Notes on a nanobody against a pentapeptide repeat protein

The target is a pentapeptide repeat-containing protein from Oxynema, and the sequence shown may be one domain of it.

Target sequence: MNKILGVTTTLLSSLCFAVDAGYAVNPNHLQQLLATNECRYCDLSGADLTGVDLREADLIGTNLRKAILDEADLTDANLTGADLQSASAIAANLFSAKLTNANLTAVNFHQAILVSTDLTGADLTGAILTEVTGLEEVR

Starting nanobody, with residues numbered sequentially along the chain: QVQLVESGGGLVRTGGSLRLSCAASGSTSSIRITKWYRQAPGLQREWIATIFRSGVAGYASSVEGRFTGSRENEETVYLYLNNLEPEDTAVYYCEVSLRDTREKYWGQGTQVTVSS

A model of the two together, with the target as the first chain:
Amino acid sequence: MNKILGVTTTLLSSLCFAVDAGYAVNPNHLQQLLATNECRYCDLSGADLTGVDLREADLIGTNLRKAILDEADLTDANLTGADLQSASAIAANLFSAKLTNANLTAVNFHQAILVSTDLTGADLTGAILTEVTGLEEVR
Amino acid sequence: QVQLVESGGGLVRTGGSLRLSCAASGSTSSIRITKWYRQAPGLQREWIATIFRSGVAGYASSVEGRFTGSRENEETVYLYLNNLEPEDTAVYYCEVSLRDTREKYWGQGTQVTVSS
């Protein structure tokens, strides 16, 4: 898709800033995601994906623990079974995303868009859901 | 680089409506998110809406159901303010974020005054 052309070097230098949470970022998996929009069962723990275009991304089963997805566009992304424990998703766009059976424990969804998001079977224990759009039961 | 001009503010009675405009120029094809903030005198700037490039929007609970954001094209985003109350009185700002950078740009703001 559009991320293959000339983006990899710039995005690899961005990995140097995803550091002080005590997690190693897997640069091969991050490069795969950004080049192909697909990273099933990858290890993206601690990755800084702030503002990244991940529309329609295939992230089934991906480890995103403590990842930063703030302002990312995850419209129509498939995160079925993904582990987002303690991730930040402040102001993320999750419109129509699939989070079926995802681990969303302690995720920060402050100001996120969760309209038409499939949360069937997801674990939202301890998640921050302040100012979210699309979750009327929790407002 | 991007330059922004907010417009459409004014004086309106309680229950009235306004349409604010955020008009961008420069590298507008790079815009991925437009946000609206407001700042009342003596208060901190308050986030009120986020509009993604696709037009998908999210809102602060204080304005949800009354305010609607829409993207008209790469250059222009509107914020429709309905059922205005005196507590909506503020200077309204748009902020854009560009693709592939964390740089943010703001305009000068447009004043909205809601009278009893």

Every structure and every outcome described here was computed, and none was measured in a laboratory.

The first variant makes two changes to the binder, F52K in CDR2 and S97R in CDR3, and it ranks far worse than the parent, the starting design. In the parent, the binder's F52 packs against target residues D73, N93 and I113, while S97 only grazes the target's E71. The variant's placement on the target is not predicted with confidence. Swapping an aromatic ring for a charged chain probably costs the contact with I113, but the two changes are not separated. The starting design remains the parent.

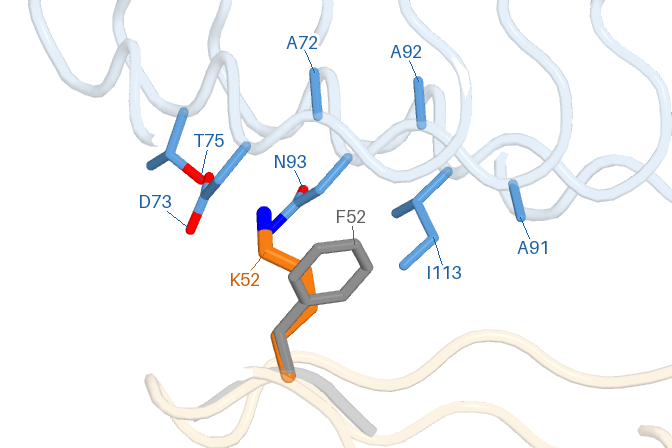
Binder change F52K, old side chain gray and new one orange, laid onto the earlier pose near target residues D73, N93 and I113 in blue. Each close-up shows one of several predicted models, with close polar atoms joined by dashes; the text counts only contacts that most of the models share.

The next variant carries one change, A57V in CDR2, and is predicted to be deleterious. Both the old alanine and the new valine make only slight contact with the target's I113 and T133, so the listed contacts do not explain the drop. The parent is unchanged.

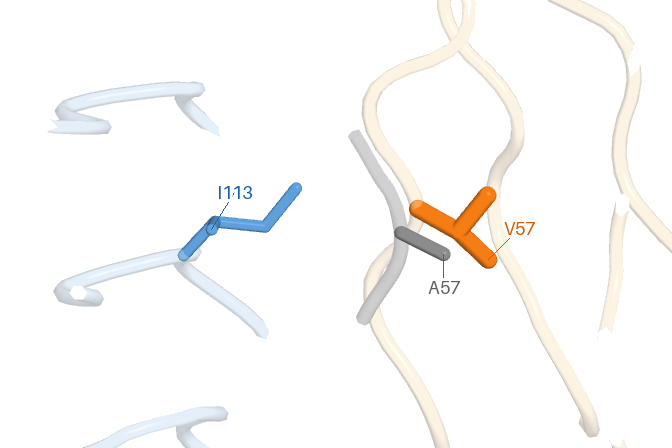
Binder change A57V beside target residue I113.

Four changes come together in the third variant: K35H in CDR1, Y59T in CDR2, and S97R and K104N in CDR3. The calculation strongly disfavors it. In the parent, K35 and K104 both form salt bridges with the target's E71, and the backbone of Y59 hydrogen-bonds to T133. No reliable placement is predicted for the variant. Losing two lysines that face an acidic residue is a likely contributor, though the blame cannot be divided among the four. The parent stays.

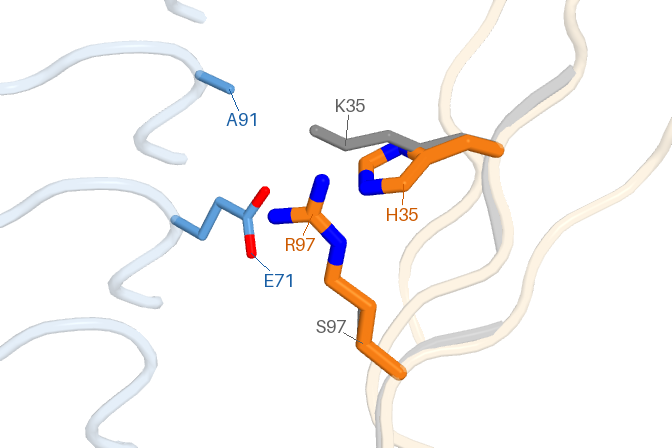
Binder changes S97R and K35H, laid onto the earlier pose near target residues E71 and A91.

The fourth variant has a single change, R32H in CDR1, and it is predicted to bind more tightly. The parent's R32 packs on the target's G51, hydrogen-bonds to the backbone of E71 and forms a salt bridge with E71. H32 gives up the salt bridge, keeps the packing, and hydrogen-bonds to the backbones of both G51 and E71. The extra hydrogen bond may compensate for the lost charge pairing. This variant becomes the parent.

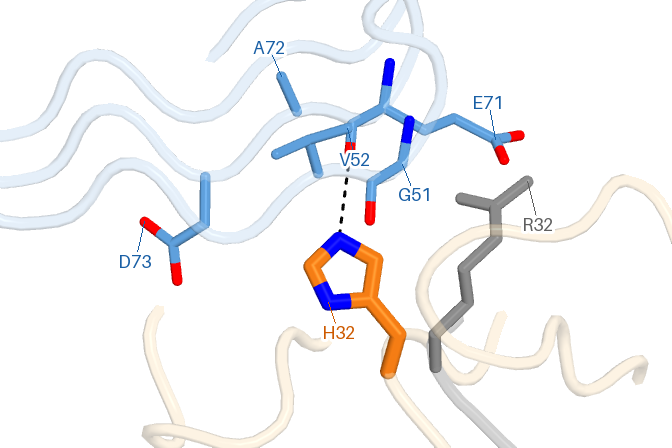
Binder change R32H near target residues G51 and E71.

Next come I33K in CDR1 and A57T in CDR2, a pair that ranks far worse than the parent. The parent's I33 packs on the target's E71, and A57 lightly touches I113 and T133. The modelled variant has no dependable placement. A lysine might be expected to suit an acidic neighbor, yet the pair fails in the calculation, and the contacts do not say why or which change matters more. The parent is kept.

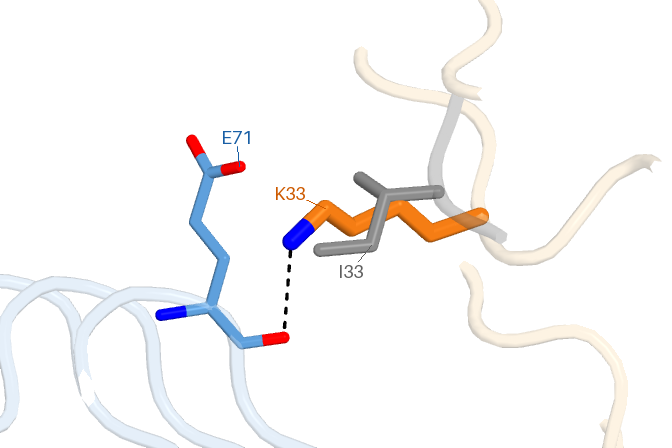
Binder change I33K near target residue E71.

The sixth variant changes one CDR3 residue, R99Y, and is predicted to bind more weakly. R99 in the parent makes light contact with the target's G51 and D53, whereas Y99 packs on D53. More contact does not bring a better rank here, perhaps because tyrosine lacks the positive charge that arginine offers an aspartate. The parent does not change.

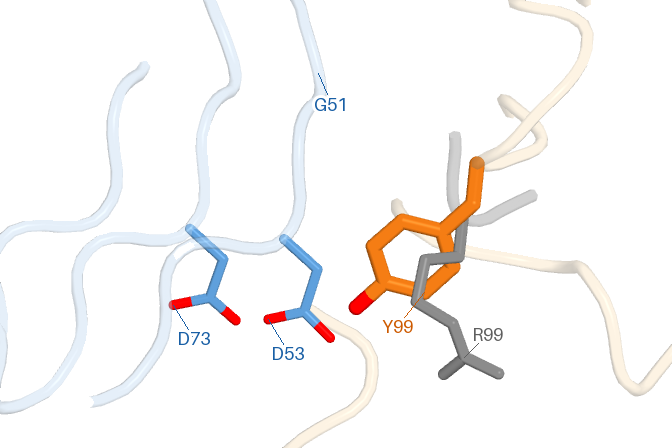
Binder change R99Y near target residues G51, D53 and D73.

Two neighboring CDR2 changes follow, S54D and V56D, and together they are predicted to be highly deleterious. In the parent, V56 packs on the target's N93, F95 and I113, and S54 brushes N93. With both aspartates in place, the model finds no trustworthy pose. A charged side chain is a poor replacement for valine beside F95 and I113, which may account for part of the loss. The parent carries on.

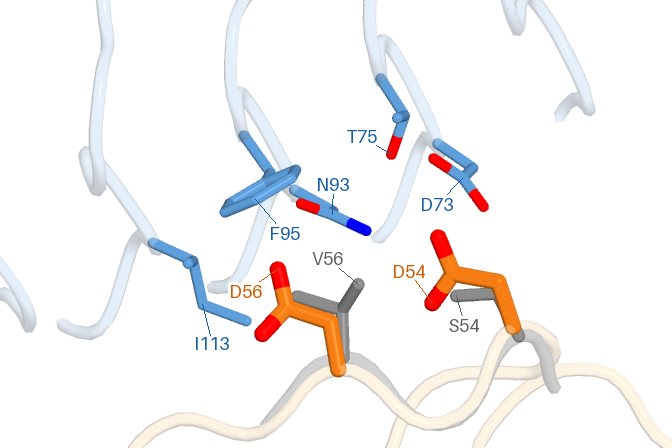
Binder changes V56D and S54D, laid onto the earlier pose near target residues N93, F95 and I113.

The eighth variant combines I33H in CDR1 with Y59T in CDR2, and the calculation ranks it far below the parent. The parent has I33 packed on the target's E71 and the backbone of Y59 hydrogen-bonded to T133. Neither contact can be relied on in the variant, whose placement is uncertain. Histidine is more polar than isoleucine and threonine is smaller than tyrosine, so either change could be responsible. The parent is retained.

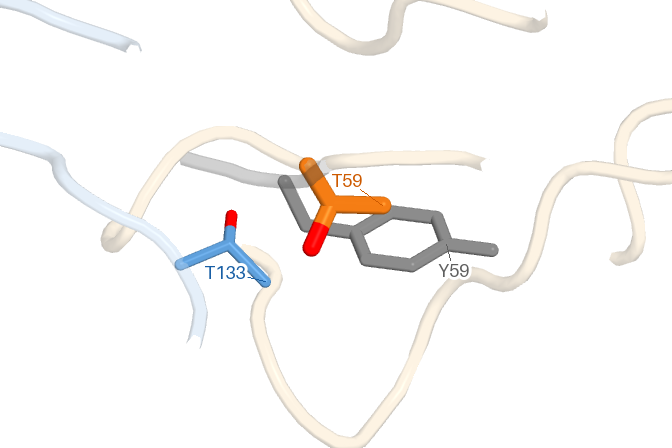
Binder change Y59T near target residue T133.

Another four changes arrive together: H32R and T34H in CDR1, and S97A and D100Y in CDR3. This variant is predicted to be far worse. R32 recovers the salt bridge with the target's E71 but loses the hydrogen bonds to the backbones of G51 and E71. Position 100 loses a backbone-to-backbone hydrogen bond with G51, and the whole pose shifts. T34 and H34 make no steady contact, and S97 and A97 both touch E71 only slightly. The lost hydrogen bonds probably matter, but no single change can be blamed. The parent stands.

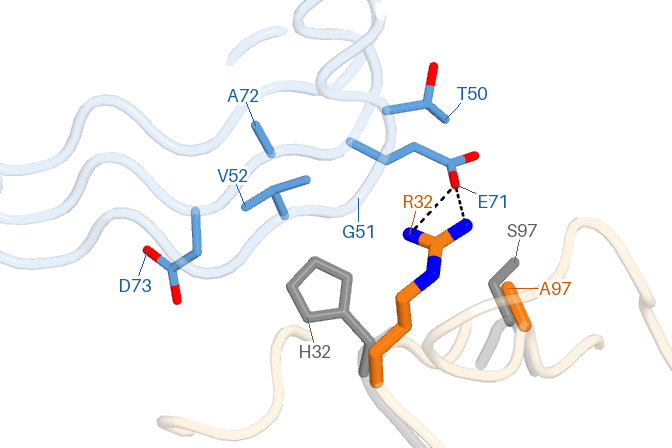
Binder changes H32R and S97A near target residues G51 and E71.

The tenth variant pairs V56P with A57V, both in CDR2, and ranks better than the parent. P56 packs on the same target residues as V56 did, N93, F95 and I113, and V57 touches I113 and T133 as lightly as A57. The gains lie nearby: the binder's F52 now also packs on A92, and S54 hydrogen-bonds to D73. Proline is rigid, so it may hold this loop in a more favorable shape. The pair is carried forward as the parent.

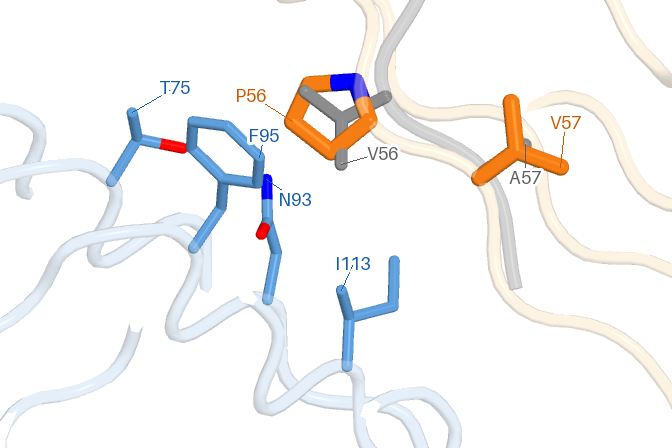
Binder changes V56P and A57V near target residues N93, F95 and I113.

A single change, P56V, now restores valine at position 56 while V57 stays, and it is predicted to be deleterious. Valine still packs on the target's N93, F95 and I113, but the hydrogen bond from the binder's S54 to D73 disappears. This isolates the proline: with V57 present, P56 is favored over V56, plausibly through its effect on the loop. The parent remains as it was.

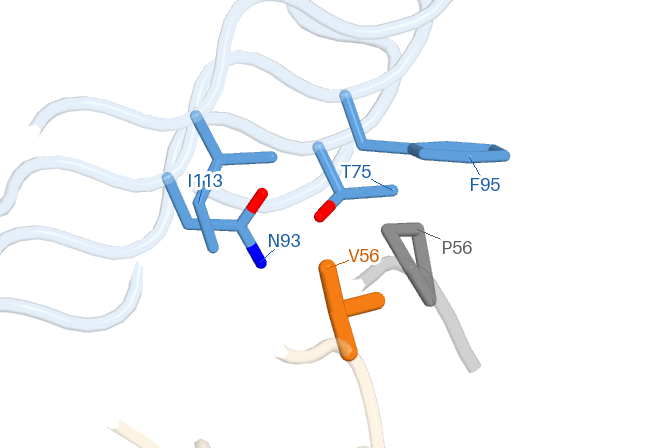
Binder change P56V near target residues N93, F95 and I113.

V57T in CDR2 and R102G in CDR3 are tried together, and the variant ranks worse than the parent. T57 keeps the same light contact with the target's I113 and T133. R102, however, had a salt bridge with D48 and packed on T50, and G102 has no steady contact. Losing that positive charge is the likelier cause, though the pair is not separated. The parent is unaltered.

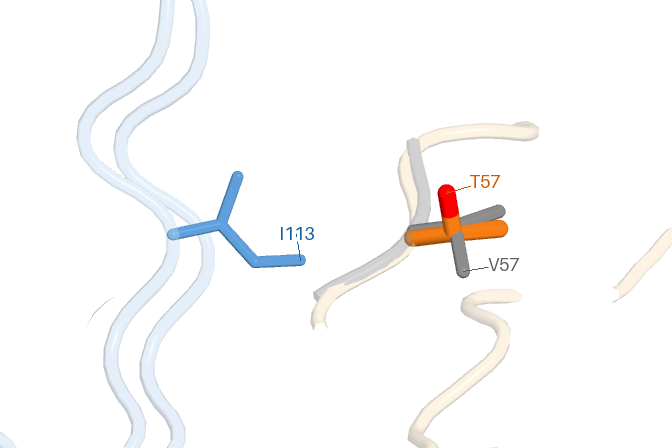
Binder change V57T near target residue I113.

The next variant carries H32F in CDR1 and G58V in CDR2, and it is strongly disfavored by the calculation. H32 in the parent hydrogen-bonds to the backbones of the target's G51 and E71, and G58 sits lightly against I113 and T133. No firm placement is predicted once both have changed. Phenylalanine's side chain cannot make those hydrogen bonds, but the valine may also contribute. The parent holds.

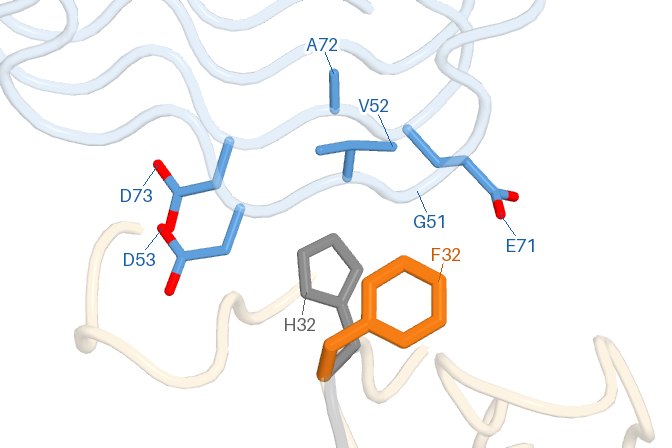
Binder change H32F, laid onto the earlier pose near target residues G51, D53 and E71.

Four changes follow, H32Q in CDR1 with D100G, T101R and R102K in CDR3, and the set is predicted to be beneficial. Q32 keeps the hydrogen bonds to the backbones of the target's G51 and E71. G100 forms a backbone-to-backbone hydrogen bond with G51 that D100 lacked in the parent, and R99 now packs on D53. K102 preserves the salt bridge with D48 and the packing on T50, while position 101 has no steady contact before or after. One blemish is the binder's E95, now close to the like-charged E71. The regained hydrogen bond at G51 may help, but the credit belongs to the set. This variant becomes the parent.

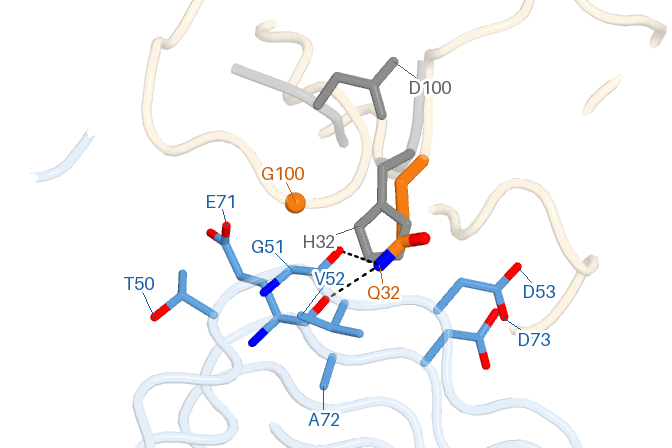
Binder changes H32Q and D100G near target residues G51, D53 and E71.

The fifteenth variant makes F52G, S54R and P56S in CDR2 and K102R in CDR3, and it is predicted to be far worse. In the parent, F52 packs on the target's E71, D73, A92, N93 and I113, S54 hydrogen-bonds to D73 and N93, and P56 packs on N93, F95 and I113. The variant has no credible placement. Glycine removes the aromatic side chain altogether, a probable part of the loss, although the four changes are not tested apart. The parent is left in place.

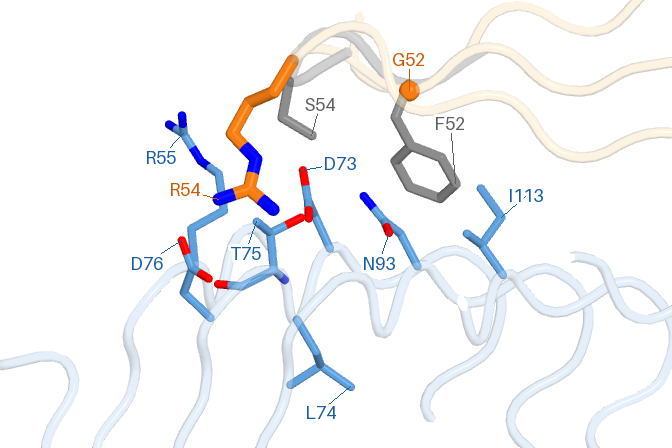
Binder changes F52G and S54R, laid onto the earlier pose near target residues D73, N93 and I113.

The best design is therefore the fourteenth variant, which ranks far better than the starting nanobody in the calculation. It differs from the start by R32Q, V56P, A57V, D100G, T101R and R102K.

Final nanobody sequence: QVQLVESGGGLVRTGGSLRLSCAASGSTSSIQITKWYRQAPGLQREWIATIFRSGPVGYASSVEGRFTGSRENEETVYLYLNNLEPEDTAVYYCEVSLRGRKEKYWGQGTQVTVSS

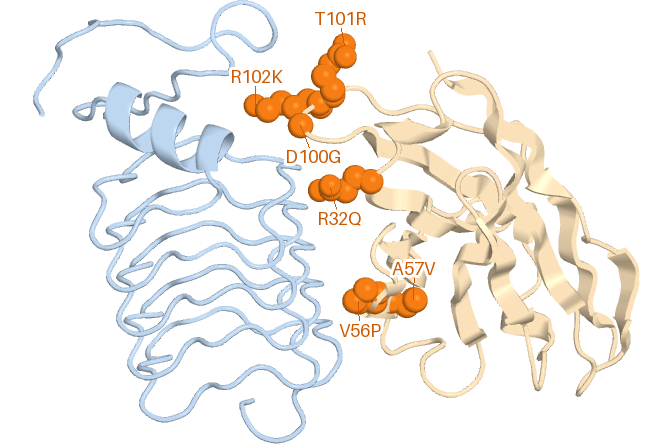
The whole final complex, target pale blue and binder pale orange, with the side chains that differ from the start as orange spheres.

What does this target want from a binder? In CDR2, the predictions favor an aromatic residue at position 52 and a compact, nonpolar one at 56, set against the target's N93 and I113. Lysine and glycine at 52, and aspartate and serine at 56, all appear in variants that rank far worse, though always alongside other changes. Proline at 56 has the clearest support, since reverting it alone to valine lowers the rank. Valine at 57 is less certain: it ranks worse alone in the starting design, yet it is part of a favored pair with P56.

At position 32, the predictions favor a polar side chain that hydrogen-bonds to the backbones of G51 and E71. Histidine beats arginine in a direct comparison, glutamine sits in the best design, and phenylalanine appears only in a poor pair. Isoleucine at 33 is worth keeping, since both variants that replace it fall far behind.

The target's acidic residues favor positive charge at certain binder positions: K35 and K104 facing E71, R99 near D53, and lysine or arginine at 102 facing D48. Only position 99 was tested alone. Positive charge is not welcome everywhere, as the poor sets containing K33, K52 or R97 suggest. Glycine at 100 accompanies a backbone hydrogen bond to G51, and tyrosine there appears only in a poor set.

Y59 and S61 hydrogen-bond to T133 and E131 at the target's far end. Both variants with Y59T rank far worse, each with other changes present, while S61 was never varied, nor was W47, which packs on Q111. The design's E95, close to E71, also remains untested. Overall, the predictions favor keeping the nonpolar CDR2 contacts, matching positive charge to D48, D53 and E71 where it already fits, and avoiding new charges in the CDR2 contact with N93, F95 and I113.